Scientist: Which surface of the target does this nanobody cover? The target is a PilZ domain-containing protein from unclassified Candidatus Omnitrophota.

Target sequence: MWAGIDRRKFPRVNYKCLIYIKTKDSAKTISTDTENIGVGGICVILDEDLGLFRGVNVELSVGEGENSSIKCSGTVVWVVKKRPVRERTAMRYDTGIEFVDIAPEGKEIISEIVENQLKQTDL

Starting nanobody: QVQLVETGGGLVQPGGSLRLSCTASGFIFDALAVTWYRQAPGKQRELVAVIIIKINITNYTDSVRGRFTISRDNTKNMVYLQMNSLKPEDTAVYYCNVFLGGSWGQGTQVTVSS

In silico complex, binder last:
Amino acid sequence: MWAGIDRRKFPRVNYKCLIYIKTKDSAKTISTDTENIGVGGICVILDEDLGLFRGVNVELSVGEGENSSIKCSGTVVWVVKKRPVRERTAMRYDTGIEFVDIAPEGKEIISEIVENQLKQTDL
Amino acid sequence: QVQLVETGGGLVQPGGSLRLSCTASGFIFDALAVTWYRQAPGKQRELVAVIIIKINITNYTDSVRGRFTISRDNTKNMVYLQMNSLKPEDTAVYYCNVFLGGSWGQGTQVTVSS
């Protein structure tokens, strides 16, 4: 066990945030909730494989009660097939999207979310 | 903020090899993944390789598959990019990134020139 590990060096939180994902080659927009969010990217579970190394456009709706969104480009850095939940037919894909050009203002907003969640839910 | 340090770049002839190293101010093994990107002058930054730390799975962009190998050394808190059979089109600044880390390092220059 790593006593004294500083989580803020690689901070991420379990956080459900509405996200819209649009691949650069398609008019299709995927709407879902994140599994994890950090200042450099997101983890989501999708019912389709977006394509490893594929470029995407991402919009995150953050800030309850305020009309805030963060838009940036991202790259699909992993796609891991997950076993379907029992009695379900759809495949699920654990997908990591790394932000490529997120603006400093967006980073600050996410950083505040991460810090607040770490204070409220854990040590 | 996470501080990232890339090292190991240099000038090599076509067909040569280099090994790049990536470390961070925190333990890389707490990360979900470590990526390598490169950016050539006048071009967009492109993802080259990824290692998913927890399950030790690697993936590569097509232009480097079979020539580059991403690996890790848990005891040294390092991730490496072994680059073999280098070509002039591999000339770029190479950056590592820790997934969800939010910071980019200064990168390390790789120049492949005859």
């Amino acid at each position: 066990m790593w006593a004294g590990i500083d989580r803020r060096k690689f901070p991420r939180v379990n956080y459900k945030c509405l996200i819209y994902i649009k691949t650069k080659d398609s008019a299709k927009t995927i709407s879902t909730d994140t599994e994890n969010i950090g200042v450099g990217g997101i983890c989501v579970i999708l019912d389709e494989d977006l394509g490893l190394f594929r470029g995407v456009n991402v919009e995150l709706s953050v800030g309850e009660g305020e009309n805030s969104s963060i838009k940036c480009s991202g790259t699909v850095v992993w796609v891991v097939k997950k076993r379907p939940v029992r009695e379900r037919t759809a495949m699920r894909y654990d997908t990591g999207i790394e932000f490529v050009d997120i603006a400093p203002e967006g980073k600050e907003i996410i950083s505040e979310i991460v810090e607040n969640q770490l204070k409220q839910t854990d040590l | 903020q996470v501080q990232l340090v890339e090292t190991g770049g240099g000038l090599v002839q076509p067909g040569g090899s280099l090994r790049l190293s990536c470390t961070a101010s925190g333990f890389i093994f707490d990360a979900l993944a470590v990526t390598w990107y490169r950016q050539a002058p006048g071009k967009q930054r492109e993802l080259v390789a990824v290692i998913i730390i927890k399950i030790n799975i690697t993936n590569y962009t097509d232009s480097v598959r079979g020539r580059f190998t991403i690996s890790r050394d848990n005891t040294k808190n390092m991730v490496y990019l072994q680059m073999n059979s280098l070509k002039p089109e591999d000339t770029a600044v190479y950056y590592c990134n820790v997934f969800l880390g939010g910071s980019w390092g200064q990168g390390t220059q790789v120049t492949v020139s005859s």

Colleague: It covers a face of beta strands, including target F53, V77, W78 and E98, and reaches loop residues F10 and R12 and helix residue K107. Numbering is sequential along each chain, with no antibody scheme. All structures and outcomes here are computed predictions, not laboratory measurements.

Scientist: In the first trial, what do the binder edits F27S and F99N do to binding?

Colleague: Predicted binding becomes far weaker, so the starting design stays. Binder F27 only grazes target F10, but F99, in CDR3, rests against target C43, V77, W78 and G96 through E98. A small polar asparagine probably cannot replace that ring, although the variant has no reliable pose to inspect.

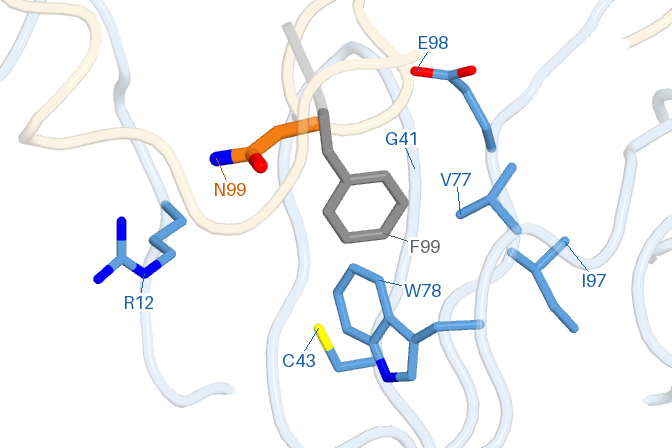
F99N is laid onto the earlier pose near target V77, W78 and E98, with the old side chain gray, the new one orange and target residues blue. Only one of the repeated predictions is pictured each time, with dashes for its possible hydrogen bonds; the discussion ignores those that don't recur across predictions.

Scientist: Do L100G and G101N make the binder stickier?

Colleague: Yes, it is predicted to be stickier, and both CDR3 edits carry forward. L100 lies against target R12 and G41, whereas G100 makes a backbone-to-backbone hydrogen bond with target G40. Position 101 remains peripheral, while binder F99 gains contact with target R12. Glycine may let the loop settle closer, but neither edit is tested alone.

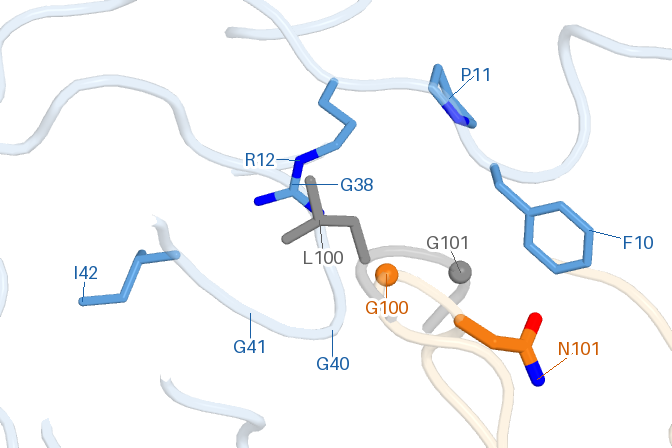
L100G and G101N are shown near target R12, G40 and G41.

Scientist: Is the variant with F27L, F99L and G102Q an improvement or a regression over the best design so far?

Colleague: A large predicted regression, with no dependable pose. Binder F27 has only glancing contacts to lose. Leucine at 99, however, removes the broad ring lying on the target's strands, and glutamine might disturb the backbone hydrogen bond from G102 to target K107.

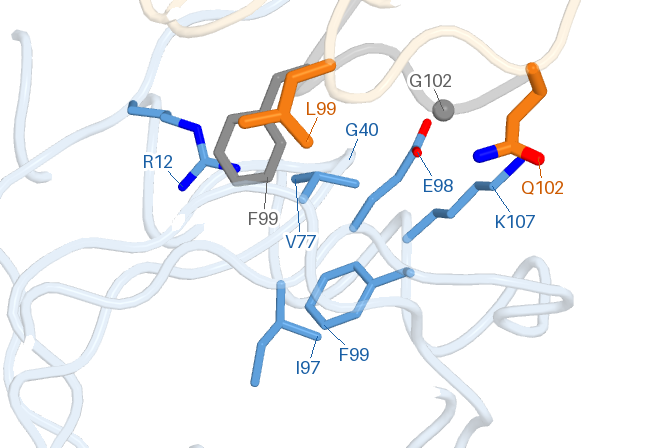
F99L and G102Q are shown with target V77, E98 and K107.

Scientist: Would you expect I52G, N97Y and F99I to help the binder engage?

Colleague: No, they should hinder it severely, and the binder cannot be placed with confidence. Glycine removes the CDR2 side chain touching target W78, tyrosine replaces a compact hydrogen-bond partner of target E98, and isoleucine replaces the flat ring at 99. Any of these could be responsible.

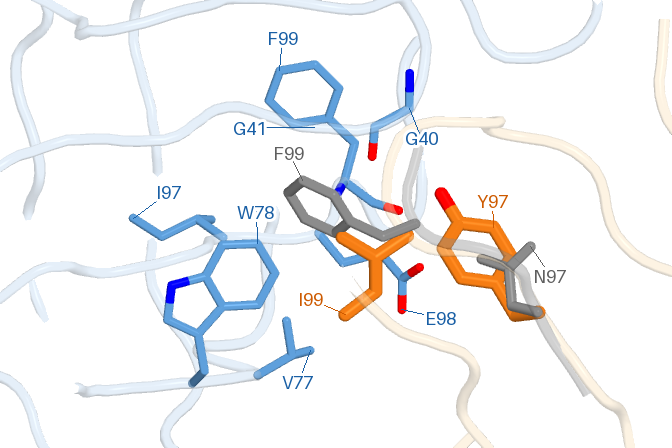
F99I and N97Y are laid onto the earlier pose beside target V77, W78 and E98.

Scientist: Tell me whether G26D, F27L and L32N raise, lower or preserve binding.

Colleague: They preserve it in the prediction, so they are not kept. In CDR1, D26 gains a salt bridge to target K9, and L27 meets target W2. N32 hydrogen-bonds to target R12, where leucine simply packs, and still touches target W78. These plausible new contacts bring no net gain.

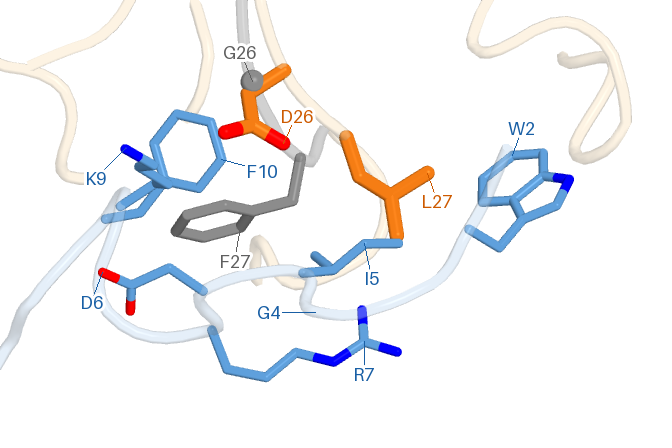
F27L and G26D are shown with target W2, K9 and F10.

Scientist: What consequence do F29P and N97Q have?

Colleague: Modelled binding becomes much weaker. Proline loses the contact F29 makes with target W2, and Q97 loses the hydrogen bond to target E98. Binder T35 also lets go of target V77 and E98, and binder L47 of target T75. Glutamine keeps the amide, so its extra length may upset a closely spaced polar group, though proline could contribute.

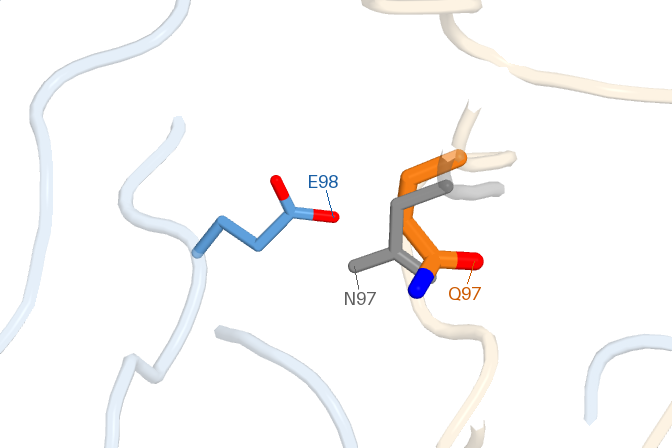
N97Q is shown beside target E98.

Scientist: Do F29S and K54F make it stickier?

Colleague: Yes, stickier by prediction, and this becomes the best design so far. S29 gives up target W2, but in CDR2 a lysine with no steady partner becomes a phenylalanine resting on target W78. Binder Y37 also reaches target T75. Pairing two aromatic side chains is a likely benefit, though the edits are not separated.

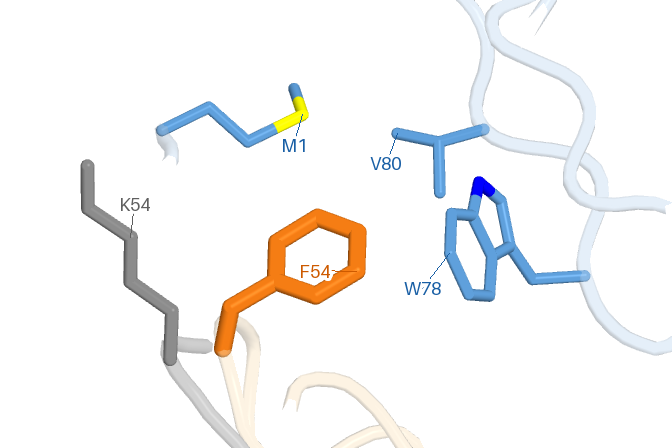
K54F is shown with target M1, W78 and V80.

Scientist: Are D30M, F54Y and G100W an improvement or a regression?

Colleague: A predicted regression. M30 touches target D6, and W100 spreads across target R12, N36, G38, G41 and C43. Meanwhile Y54 leaves target W78 for M1 and W2, and binder I55 loses target V80. The added contacts may not repay what CDR2 gives up.

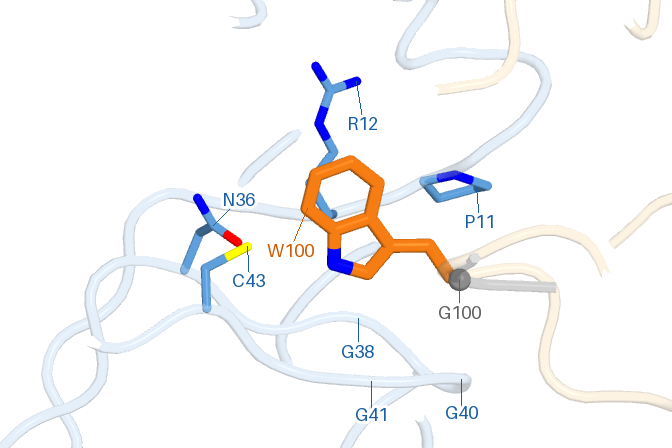
G100W is shown among target R12, N36, G41 and C43.

Scientist: Should F54T, F99V and G100R help engagement?

Colleague: No, they are expected to hinder it greatly, and no convincing pose emerges. Two binder rings that touch target W78 become small branched side chains, while arginine brings positive charge near target R12. Lost packing and repulsion are both plausible causes.

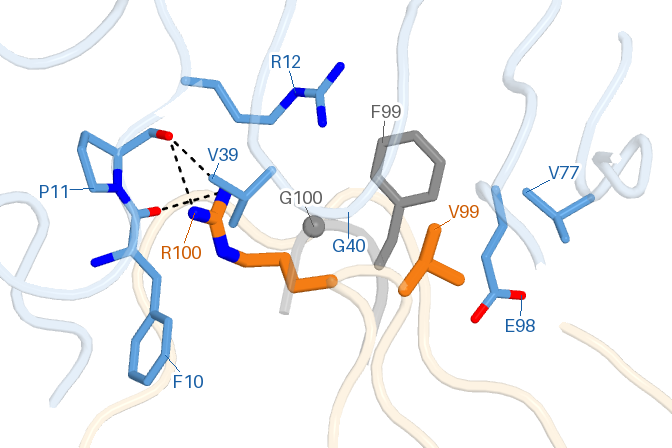
F99V and G100R are shown with target R12, V77 and E98.

Scientist: Do L32I, N97D and S103E raise, lower or preserve binding?

Colleague: They sharply lower predicted binding, leaving the pose uncertain. Beforehand, L32 touches target W2 and W78, N97 hydrogen-bonds to target E98, and S103 brushes target K107. Aspartate at 97 would remove a hydrogen-bond donor and face the glutamate with a like charge, which makes it my main suspect.

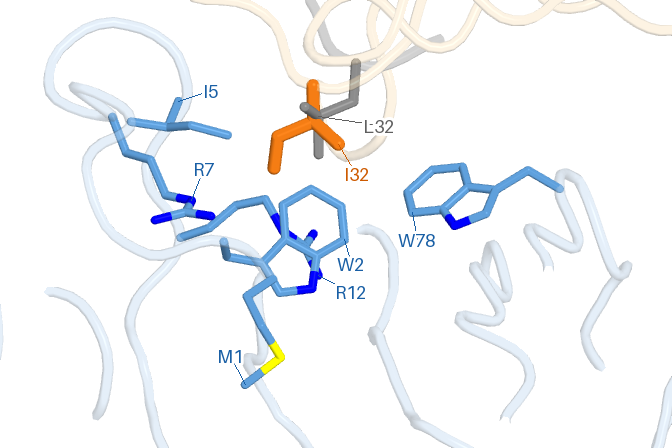
L32I is shown near target W2, R12 and W78.

Scientist: What happens to binding with L32V, I52G and N101M?

Colleague: It is predicted to become far weaker. Shortened at 32 and 52, the binder loses both positions' contacts with target W78, and that of F54 too. Binder I55 and I57 move onto the tryptophan and M101 meets target F10, but these apparently cannot replace the earlier nonpolar cluster.

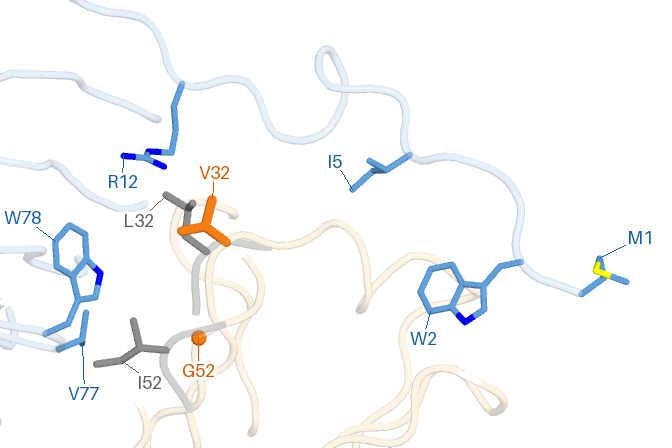
L32V and I52G are shown with target W2, V77 and W78.

Scientist: Is the binder stickier with G26A and N101R?

Colleague: No, about equally sticky in the prediction, so the best design so far stands. Alanine firms up a faint contact with target K9, while R101, like the asparagine, only skims target V39 and G40. Binder I55 loses target V80. Both edited positions seem to lie at the rim.

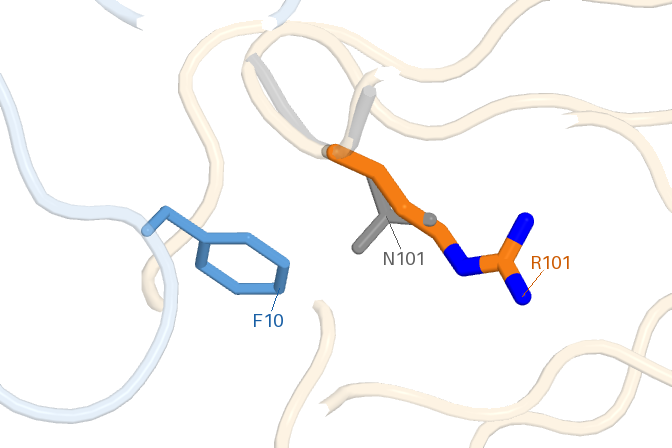
N101R is shown near target F10.

Scientist: Is the variant with I52V and G100H an improvement or a regression?

Colleague: Neither; it is modelled on par and is not kept. Valine maintains contact with target W78. Where glycine makes only light contact, histidine lies against target F10, R12, G38 and G41, and hydrogen-bonds to target N36 and the G41 backbone. Binder Y37 trades target T75 for V100, and binder I55 loses target V80. There seems to be room at 100 for a suitable side chain.

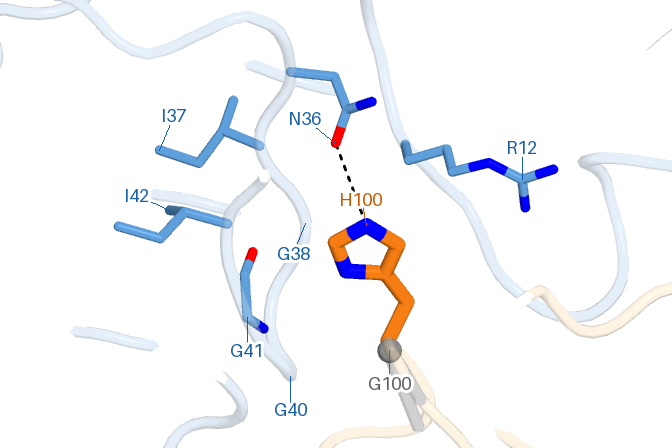
G100H is shown with target R12, N36 and G41.

Scientist: Would you expect V50A, I52L and F99Y to help?

Colleague: No, they should hinder engagement badly. A50 still touches target F53, and L52 target W78. Y99 gains hydrogen bonds to target R12 and the I42 backbone, but stops packing against target G41, C43 and I97. Binder A33 and F54 lose target W78, and binder L47 loses target V77. The hydroxyl may unseat the ring, though the CDR2 edits could share the blame.

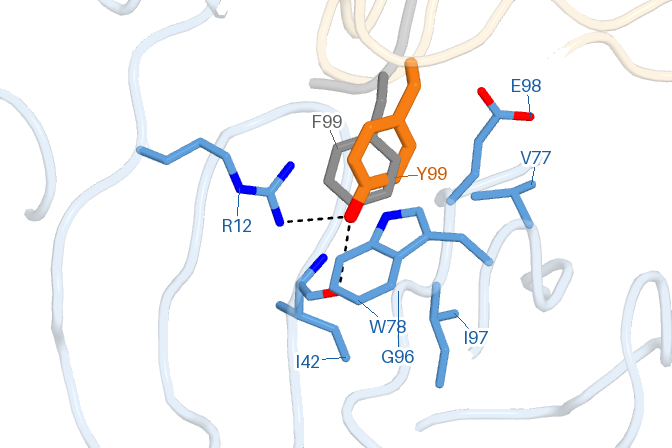
F99Y is shown with target R12, I42, W78 and E98.

Scientist: Do I28L, I57E and T58I raise, lower or preserve binding?

Colleague: They raise predicted binding, and all three carry forward. Position 28 is in CDR1 and the others in CDR2. None touches the target steadily before or after, so the contacts do not explain the gain.

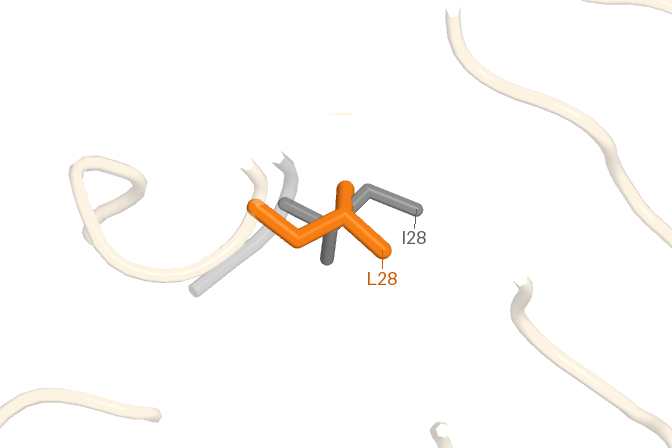
I28L is shown with no target residue close enough to draw.

Scientist: What do D30N, F54K and G100L do to binding?

Colleague: Computed binding becomes weaker, and the pose shifts. N30 remains marginal, while L100 meets target R12 and G41 and forms a backbone hydrogen bond with target G40. Lysine loses the ring's contacts with target W78 and V80, and binder L32 and A33 also leave that tryptophan. This fits a useful role for F54 without isolating it.

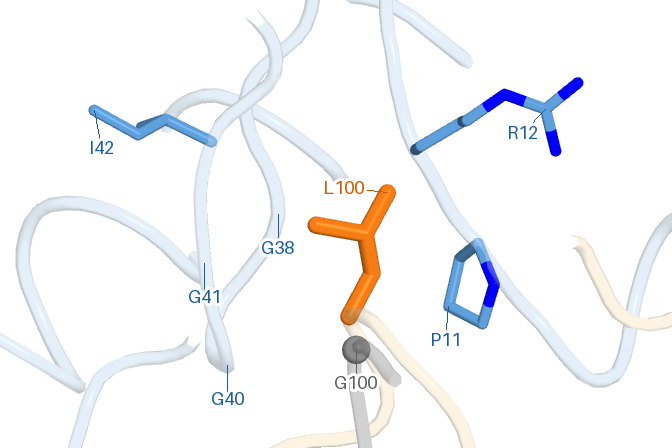
G100L is shown with target R12, G40 and G41.

Scientist: Do D30R and L32V make the binder stickier?

Colleague: No, it is predicted to be less sticky. R30 loses the aspartate's faint contacts with target D6 and F10, while V32 still reaches target W78. Reversed charge or a shorter side chain might matter, but these small contact changes do not settle why.

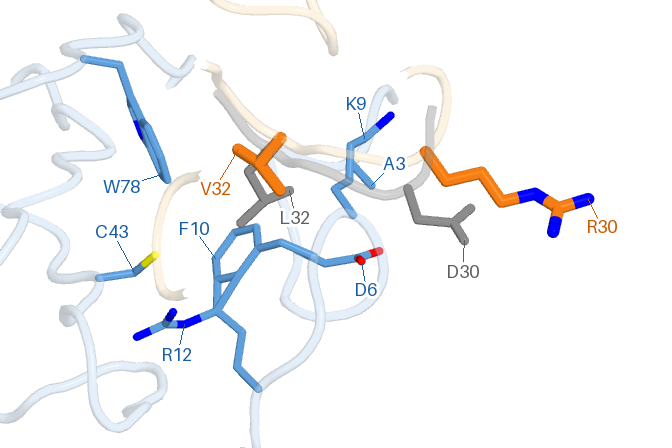
L32V and D30R are shown near target D6, F10 and W78.

Scientist: Are S29A, I52T and I58T an improvement or a regression?

Colleague: Neither; predicted binding is on par, and the edits are not kept. Positions 29 and 58 remain without steady partners. Threonine, branched like isoleucine, still touches target W78, which may be enough at 52.

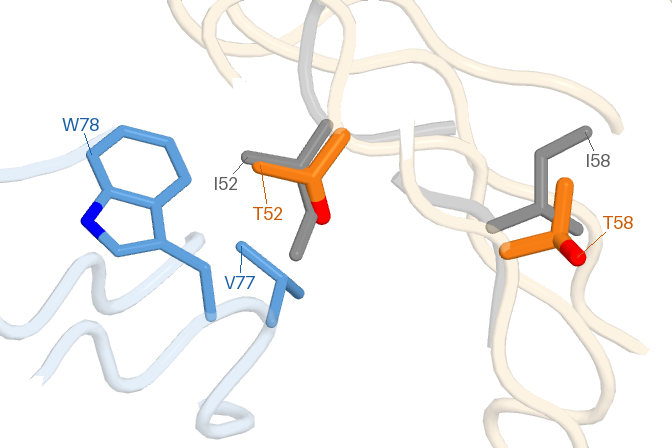
I52T and I58T are shown with target V77 and W78.

Scientist: Would I55Q, N97K and F99L help the binder engage?

Colleague: No, they are expected to hinder it greatly. In a shifted pose, K97 forms a salt bridge with target E98, as does binder E57 with target K82. But Q55 leaves target V80, L99 retains only target G41, W78 and E98, and binder T35 loses target V77 and E98. Charge pairing apparently cannot make up for the lost fit.

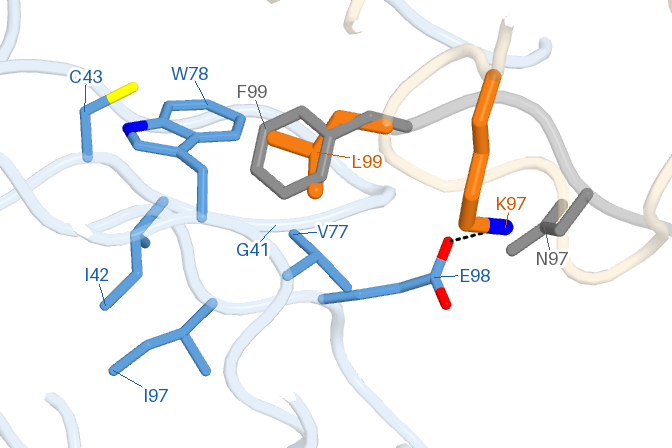
F99L and N97K are shown with target G41, W78 and E98.

Scientist: Which design is best overall?

Colleague: The one carrying I28L, F29S, K54F, I57E, T58I, L100G and G101N. Its predicted binding is far better than the starting design's, with moderate confidence in the interface.

Final sequence: QVQLVETGGGLVQPGGSLRLSCTASGFLSDALAVTWYRQAPGKQRELVAVIIIFINEINYTDSVRGRFTISRDNTKNMVYLQMNSLKPEDTAVYYCNVFGNGSWGQGTQVTVSS

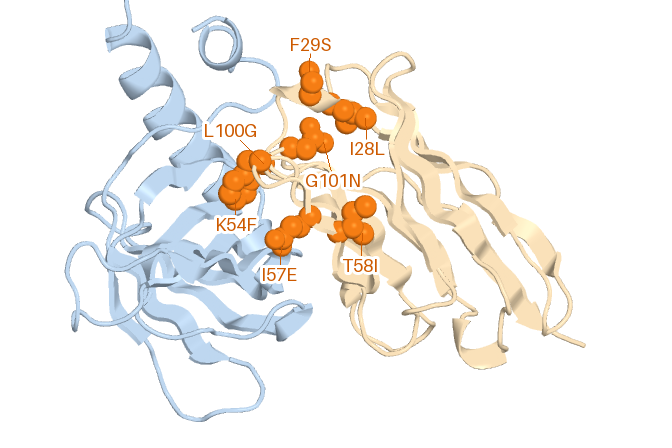
The whole final complex shows the target in pale blue, the binder in pale orange and side chains that differ from the start as orange spheres.

Scientist: So what does this target want from a binder?

Colleague: The predictions favor phenylalanine at binder 99, lying among target R12, C43, V77 and W78, and asparagine at 97, joining binder T35 and Y37 in hydrogen bonds to target E98. Every trial replacing either fares far worse, though always alongside other edits.

They also favor nonpolar packing around target W78 from binder L32, A33, I52 and F54, while binder L47, V50, N59 and T61 cover target F53. Asparagine at 32 and valine or threonine at 52 appear tolerated. In CDR3, glycine or histidine suits 100, and the G102 backbone bonds to target K107.

On this evidence, avoid changing the size or charge of binder 97, altering the ring at 99, or stripping side chains away from target W78. Extra contacts and salt bridges do not by themselves promise better predicted binding.